Client: How does a binder grip helices where leucines and aromatic rings lie among charged glutamates? My target is the UPF0291 protein Desor_3215 from Eubacteriales, and my binder is a nanobody.

Target: MSISPIKLFIERINELSRKQRSIGLEEWEHAEQEALRQEYLTYIREQVKVSLSTMQAEESSPLQ

Starting design: EVQLVESGGGLVKPGGSLRLSCAASGRTLSILMLAWFRQAPGKEREFVSAIYRSGSTRYADSVKGRFTISRDNAKNSLYLQMNSLRAEDTAVYYCAALALSNRGGRLVFYWYWGQGTLVTVSS

Predicted complex (target, then binder):
Amino acid sequence: MSISPIKLFIERINELSRKQRSIGLEEWEHAEQEALRQEYLTYIREQVKVSLSTMQAEESSPLQ
Amino acid sequence: EVQLVESGGGLVKPGGSLRLSCAASGRTLSILMLAWFRQAPGKEREFVSAIYRSGSTRYADSVKGRFTISRDNAKNSLYLQMNSLRAEDTAVYYCAALALSNRGGRLVFYWYWGQGTLVTVSS
């Protein structure tokens, strides 16, 4: 797999941001940007939740 | 490929109500957003409302409080409940989907559009 789904999200989000700063976005491109950002944030929140659960399980170990 | 078919348009008096439906069929990798756009004669297509994969919704300021977007995942359908209709709501309403699609061997974000349903608000 040469491109992961998350990398595709990041690349498209950045492309739209560059277009927005230069010539602006069409109304459906504004909607696309919002949708991609929401999906990216959902992914990030899930990765953080997994990491926190792992840390809490390790802290429950009798190590210290 | 995703196919979108709108229905429910018609003639209604100001202050009236209509419910638009959009049936989705076909296959794609993931639908990130379902939306309604509209286009009045001689005007540019404008955003009306969206429902995201998360369930979050968004509305154009001109329709807030009057229109409600919803979806039924079991029926693969999108709805727009339109209340307190005004003459300026007269337009062709388009169902749209933003999806992750495989096009020519490449993964891309792609917009699918229905053919539209006409809503006329006139006394």

Consultant: It has to cover the greasy groups while leaving the charges water or polar partners. All structures and binding effects here come from computer prediction, not measurement. Numbering runs sequentially along each chain, not by an antibody scheme.

Client: The first trial puts asparagine in place of Tyr52 in CDR2 and tyrosine in place of Trp111 in CDR3. Tyr52 touches target Glu34, Ala35 and Gln38; Trp111 meets target Trp28 and hydrogen-bonds to Glu32.

Consultant: Predicted affinity rises, making this the working design. Asn52 keeps only target Ala35, Tyr111 preserves the tryptophan's contacts, and binder Met33, Phe47 and Arg58 gain packing. Neither mutation can be credited alone.

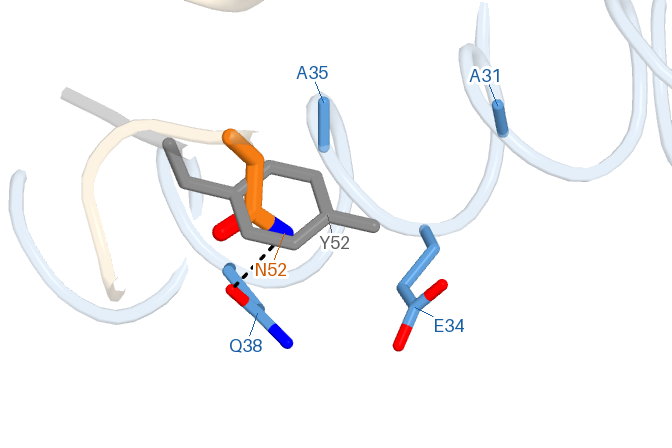
Asparagine in place of Tyr52 near target Ala35 and Gln38, with the old side chain gray, the new orange and target residues blue. The close-ups each come from a single predicted structure, whose polar contacts are dashed; the text follows the consensus of the predictions, so the two can differ.

Client: What about lysine in place of Ser30 and tyrosine in place of Leu32, in CDR1? Ser30 has no steady contact; Leu32 lies against target Phe9, Leu36 and Glu39.

Consultant: The predicted loss is large, and no reliable pose emerges. The ring may crowd the site, though lysine could contribute.

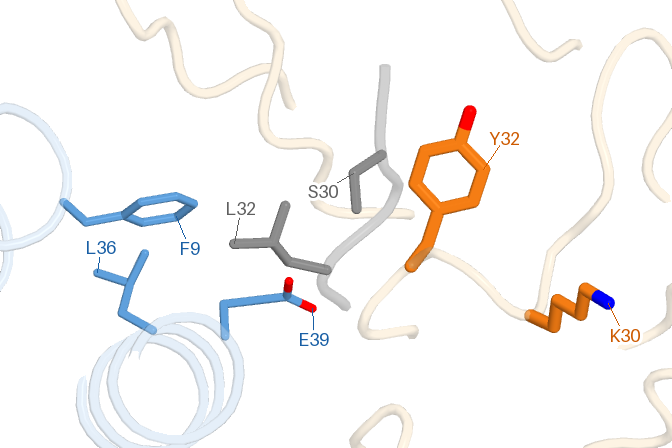
Lysine in place of Ser30 and tyrosine in place of Leu32, with target Phe9, Leu36 and Glu39.

Client: And alanine in place of Ser101 with leucine in place of Phe109, in CDR3? Only Phe109 has steady partners: target Leu8, Phe9, Arg12 and Leu36.

Consultant: This is predicted to bind more tightly, and both mutations carry forward. Leu109 keeps those partners, Ala101 has none, and binder Leu100 reaches target Phe9. Perhaps the loop settles better on this largely hydrophobic patch.

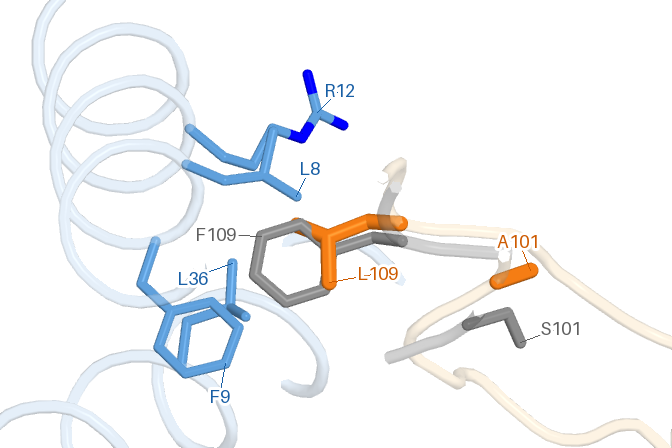
Alanine in place of Ser101 and leucine in place of Phe109, with target Leu8, Phe9, Arg12 and Leu36.

Client: Next is leucine in place of Arg58 and glutamine in place of Val108. Arg58, in CDR2, forms salt bridges with target Glu27 and Glu34 and touches His30 and Ala31; Val108 grazes target Leu8.

Consultant: Predicted affinity is about level, so the working design stays. Leu58 keeps the packing without the salt bridges, suggesting they add little, and Gln108 remains marginal.

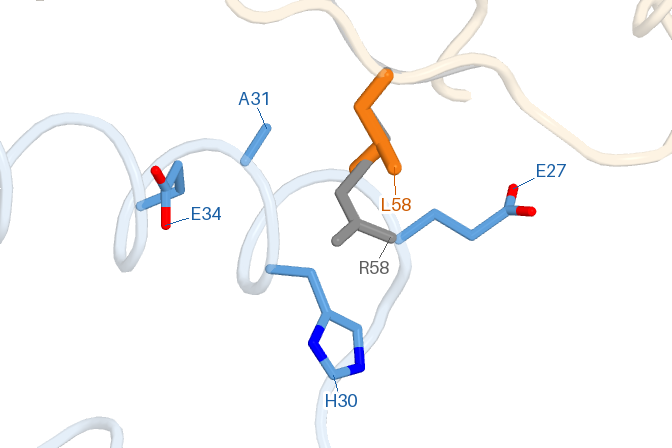
Leucine in place of Arg58, with target Glu27, His30, Ala31 and Glu34.

Client: What of asparagine in place of Leu32 and tryptophan in place of Tyr111? Leu32 touches target Phe9 and Glu39; Tyr111 engages target Trp28 and Glu32.

Consultant: Predicted affinity falls. Asn32 keeps both neighbours, but Trp111 lacks the contact with target Glu32. Either that or a polar amide against target Phe9 could be responsible.

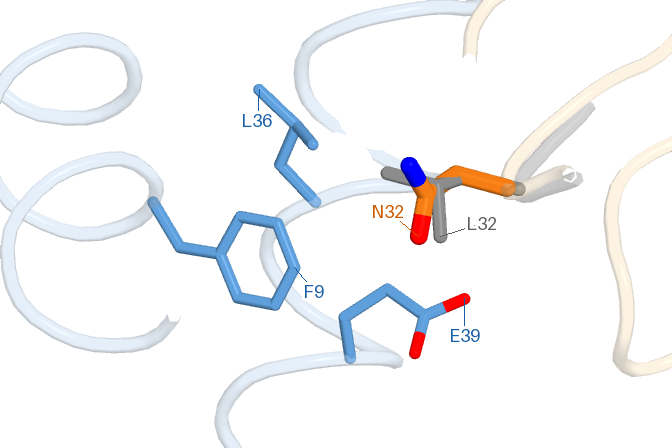
Asparagine in place of Leu32, with target Phe9 and Glu39.

Client: Suppose phenylalanine goes in place of Leu107, which rests on target Pro5, and leucine in place of Tyr111?

Consultant: That brings a predicted loss. Phe107 spans target Ile3, Ser4 and Pro5, but Leu111 has no steady partner and binder Leu98 leaves target Glu32. Extra packing near the target's terminus apparently does not compensate.

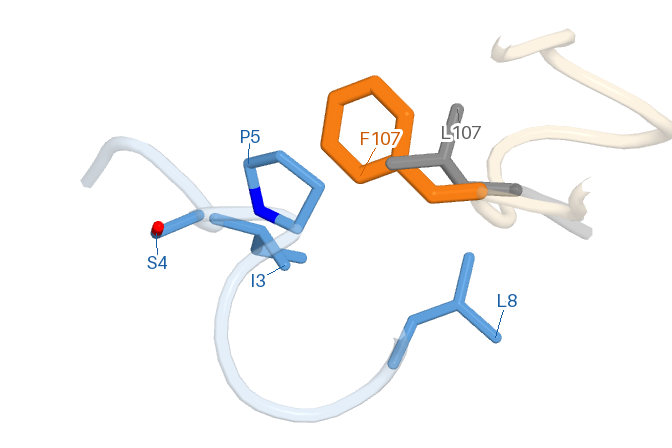
Phenylalanine in place of Leu107, with target Ile3, Ser4 and Pro5.

Client: How about aspartate in place of Ser54, which touches target Gln38, and tyrosine in place of the salt-bridging Arg58?

Consultant: The pair is predicted to bind more weakly. Asp54 only brushes target Gln38, while Tyr58 lies on target Ala31 and Glu34. Making CDR2 more negative plausibly suits this acidic helix poorly.

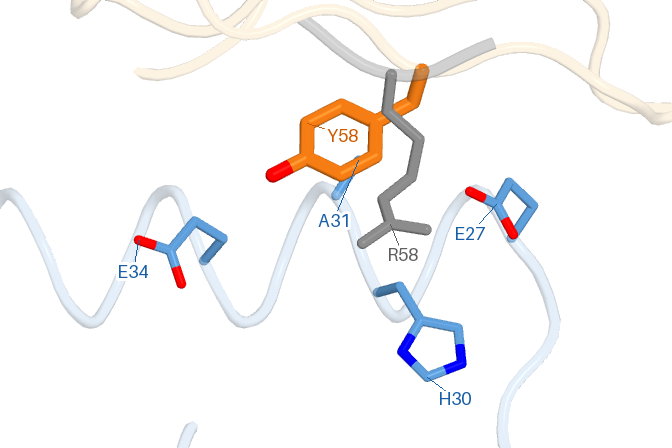
Tyrosine in place of Arg58, with target Glu27, Ala31 and Glu34.

Client: And proline in place of Leu100, which contacts target Phe9, together with leucine in place of Tyr111?

Consultant: Predicted binding is essentially unchanged, and neither mutation is kept. Pro100 still meets target Phe9, Leu111 again loses contact, and binder Leu107 gains target Leu8. Proline may shape the loop in a way that offsets the missing tyrosine.

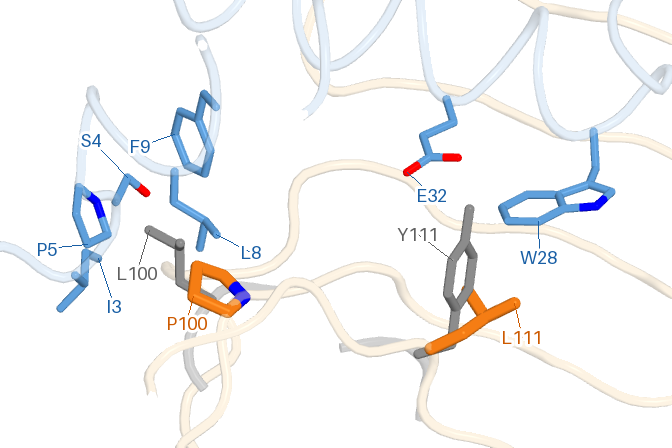
Proline in place of Leu100 and leucine in place of Tyr111, with target Phe9, Trp28 and Glu32.

Client: What does phenylalanine in place of Tyr111 do alone? The tyrosine hydrogen-bonds to target Glu32.

Consultant: Predicted affinity falls. The ring still meets target Trp28, but both it and binder Leu98 lose target Glu32. Since only the hydroxyl is removed, its hydrogen bond probably matters.

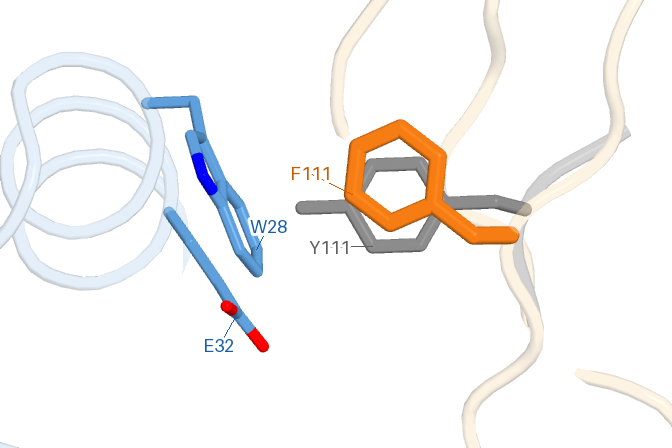
Phenylalanine in place of Tyr111, with target Trp28 and Glu32.

Client: And asparagine in place of Leu107, the residue against target Pro5?

Consultant: Predicted affinity holds steady, and the working design stands. Asn107 hydrogen-bonds to the backbone of target Ile3, seemingly an even trade for the packing.

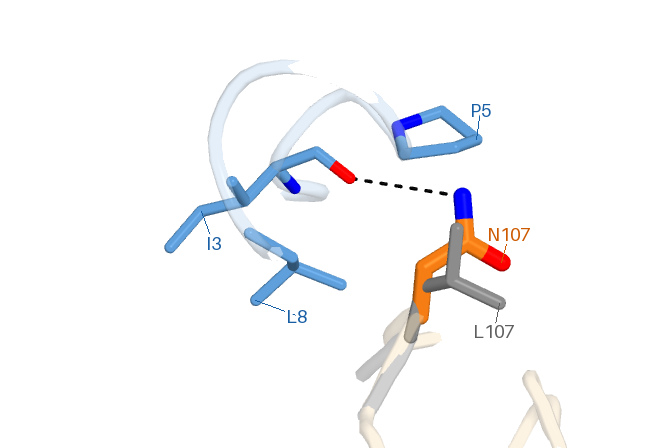
Asparagine in place of Leu107, with target Ile3 and Pro5.

Client: Next come histidine in place of Met33 and asparagine in place of Tyr111. Met33, in CDR1, covers target Ala31, Glu32 and Ala35, sharing that glutamate with the tyrosine.

Consultant: Predicted affinity falls steeply, leaving no trustworthy pose. Two polar replacements may undermine packing on one stretch of helix, but their effects cannot be separated.

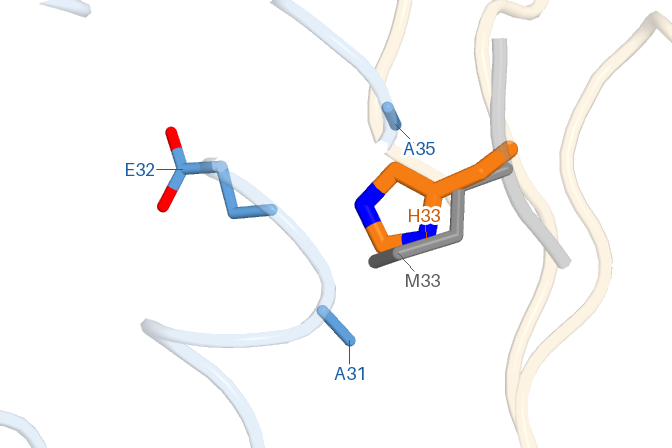
Histidine in place of Met33, with target Ala31, Glu32 and Ala35.

Client: What about tyrosine in place of Leu32, beside target Phe9 and Glu39, with glycine in place of Ser54, beside target Gln38?

Consultant: This is predicted to bind far more weakly, and its placement is uncertain. Both trials containing Tyr32 end this way, which suggests crowding, though neither isolates it.

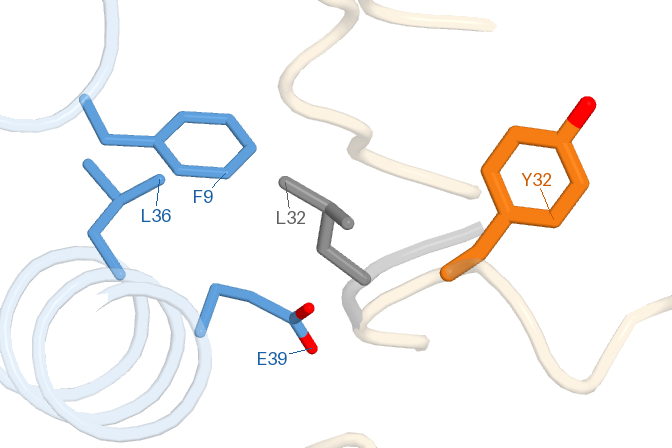
Tyrosine in place of Leu32 near target Phe9 and Glu39, with the variant laid onto the earlier design's pose.

Client: And asparagine in place of Leu98, which leans on target Glu32 from CDR3?

Consultant: A large predicted loss follows. Asn98 only skims target Glu32 and Leu36, and the pose shifts: binder Arg106 and Leu107 gain contacts while Leu32, Met33 and Phe47 lose some. The leucine probably helps seat the surrounding loops.

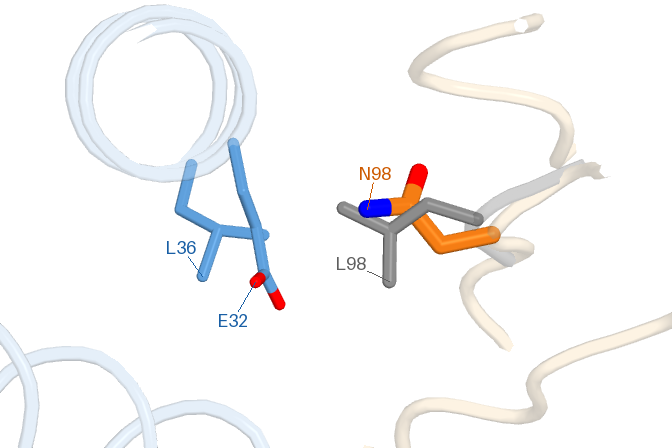
Asparagine in place of Leu98 near target Glu32 and Leu36, with the old binder laid onto the new pose.

Client: What happens with isoleucine in place of Leu100, against target Phe9?

Consultant: Predicted affinity falls. Ile100 keeps that contact, but the binder shifts, and its Leu32, Phe47 and Asn52 lose packing. Branching nearer the backbone may alter the loop's fit.

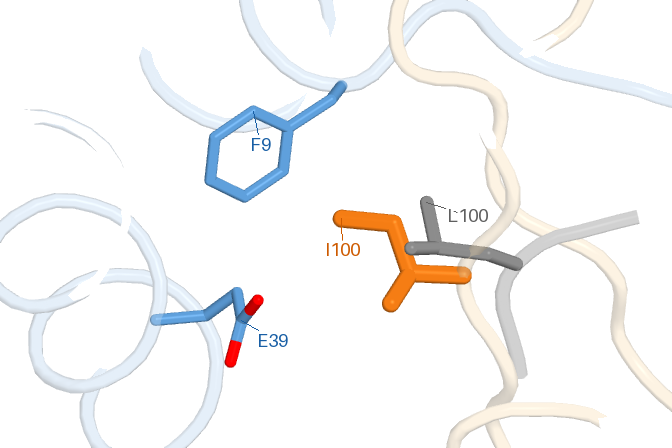
Isoleucine in place of Leu100 near target Phe9, with the old binder laid onto the new pose.

Client: And tryptophan in place of Met33, over target Ala31, Glu32 and Ala35?

Consultant: It is predicted to bind much more weakly. Trp33 loses target Ala31 and binder Tyr111 loses target Trp28, although binder Ser56 gains a hydrogen bond to target Glu34. The rigid indole likely fits poorly where flexible methionine adapts.

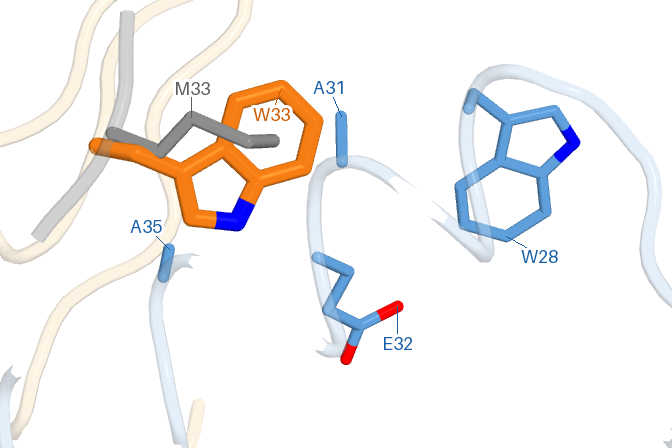
Tryptophan in place of Met33, with target Trp28, Ala31, Glu32 and Ala35.

Client: What about tyrosine in place of Asn52, restoring the starting residue? The asparagine touches only target Ala35.

Consultant: There is a predicted gain, and this becomes the working design. Tyr52 hydrogen-bonds to the backbone of target Ala31 and covers that residue, Glu34, Ala35 and Gln38. Binder Ser54 and Ser56 gain hydrogen bonds to target Gln38. The small alanines probably leave room for a broad ring.

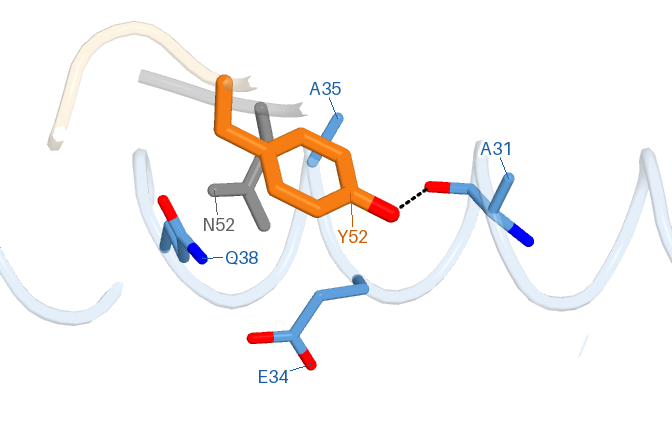
Tyrosine in place of Asn52, with target Ala31, Glu34, Ala35 and Gln38.

Client: Consider tyrosine in place of both Ala50 and Leu109. Ala50, in CDR2, just reaches target Ala31; Leu109 sits among target Leu8, Phe9, Arg12 and Leu36.

Consultant: Predicted affinity falls sharply, with no dependable pose. Either ring may exceed the space available.

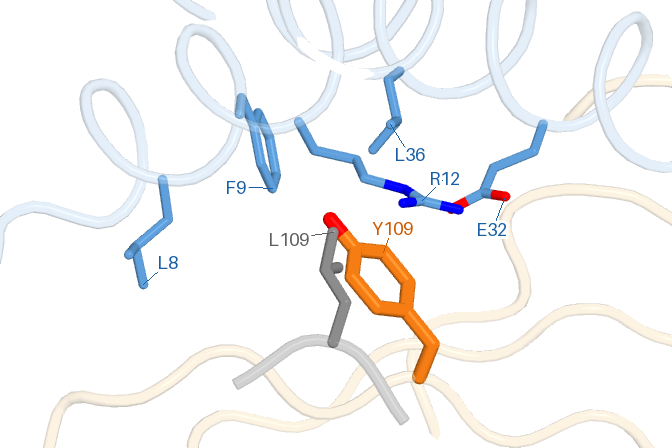
Tyrosine in place of Leu109, with target Leu8, Phe9, Arg12 and Leu36.

Client: And arginine in place of Met33 with lysine in place of Val108? Met33 now touches target Ala31 and Ala35; Val108 grazes target Leu8.

Consultant: The predicted loss is large, and no convincing complex forms. Despite the nearby glutamates, burying arginine's charge against alanines may be costly, though the lysine could share responsibility.

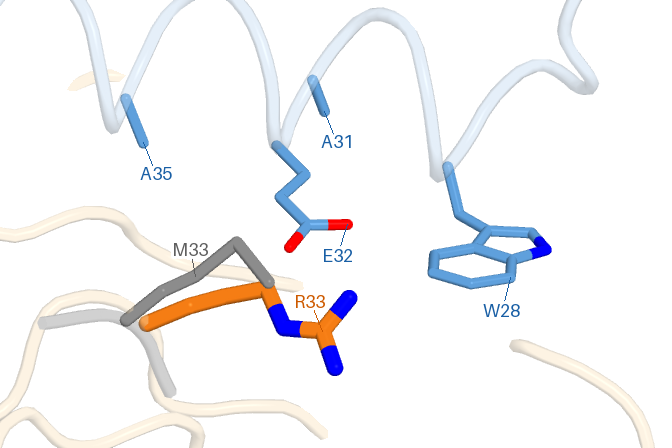
Arginine in place of Met33, with target Ala31, Glu32 and Ala35.

Client: What of asparagine in place of Ser54, which hydrogen-bonds to target Gln38, and alanine in place of Gly105, a CDR3 residue without steady contact?

Consultant: Predicted affinity hardly moves, so neither is kept. Asn54 preserves the bond and Ala105 merely brushes target Met1, which may explain the tie.

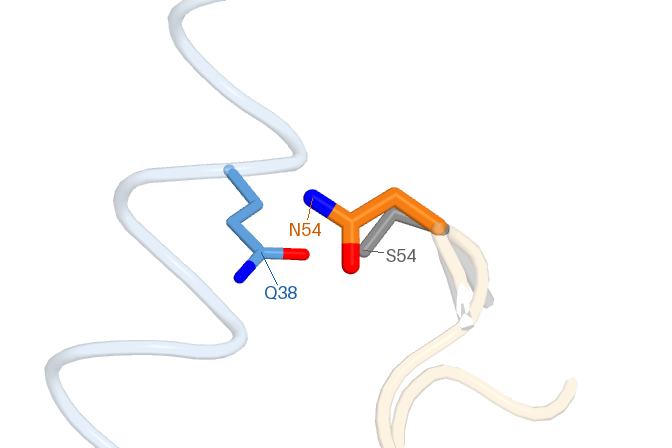
Asparagine in place of Ser54, with target Gln38.

Client: Which design is best overall?

Consultant: The working design with Tyr52 restored, which is predicted to bind far more tightly than the start. It carries alanine in place of Ser101, leucine in place of Phe109 and tyrosine in place of Trp111.

Final design: EVQLVESGGGLVKPGGSLRLSCAASGRTLSILMLAWFRQAPGKEREFVSAIYRSGSTRYADSVKGRFTISRDNAKNSLYLQMNSLRAEDTAVYYCAALALANRGGRLVLYYYWGQGTLVTVSS

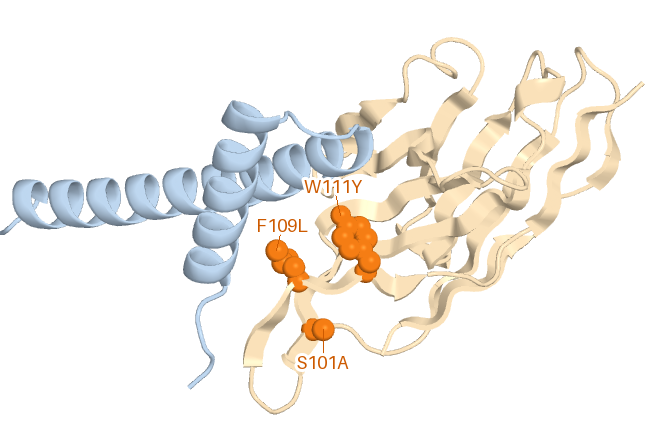
The final complex, with the target pale blue, the binder pale orange and side chains that differ from the start as orange spheres.

Client: So what does this target want from a binder?

Consultant: The predictions favor leucines at binder positions 32, 100 and 109 around target Phe9, with binder Leu98 apparently supporting the pose. Over target Ala31 and Ala35, they favor the binder's flexible Met33 and broad Tyr52, with small neutral hydrogen-bonding residues facing target Gln38. Target Trp28 is covered by framework Phe37 and Phe47 and by binder Tyr111, whose hydroxyl reaches target Glu32.

Binder positions 58, 107 and 108 look more tolerant. The predictions argue against tryptophan at 33, asparagine at 98, isoleucine at 100 and removing the hydroxyl at 111. Less certainly, since those mutations come in pairs, they disfavor tyrosine at 32, 50 or 109, histidine or arginine at 33, and a more acidic CDR2.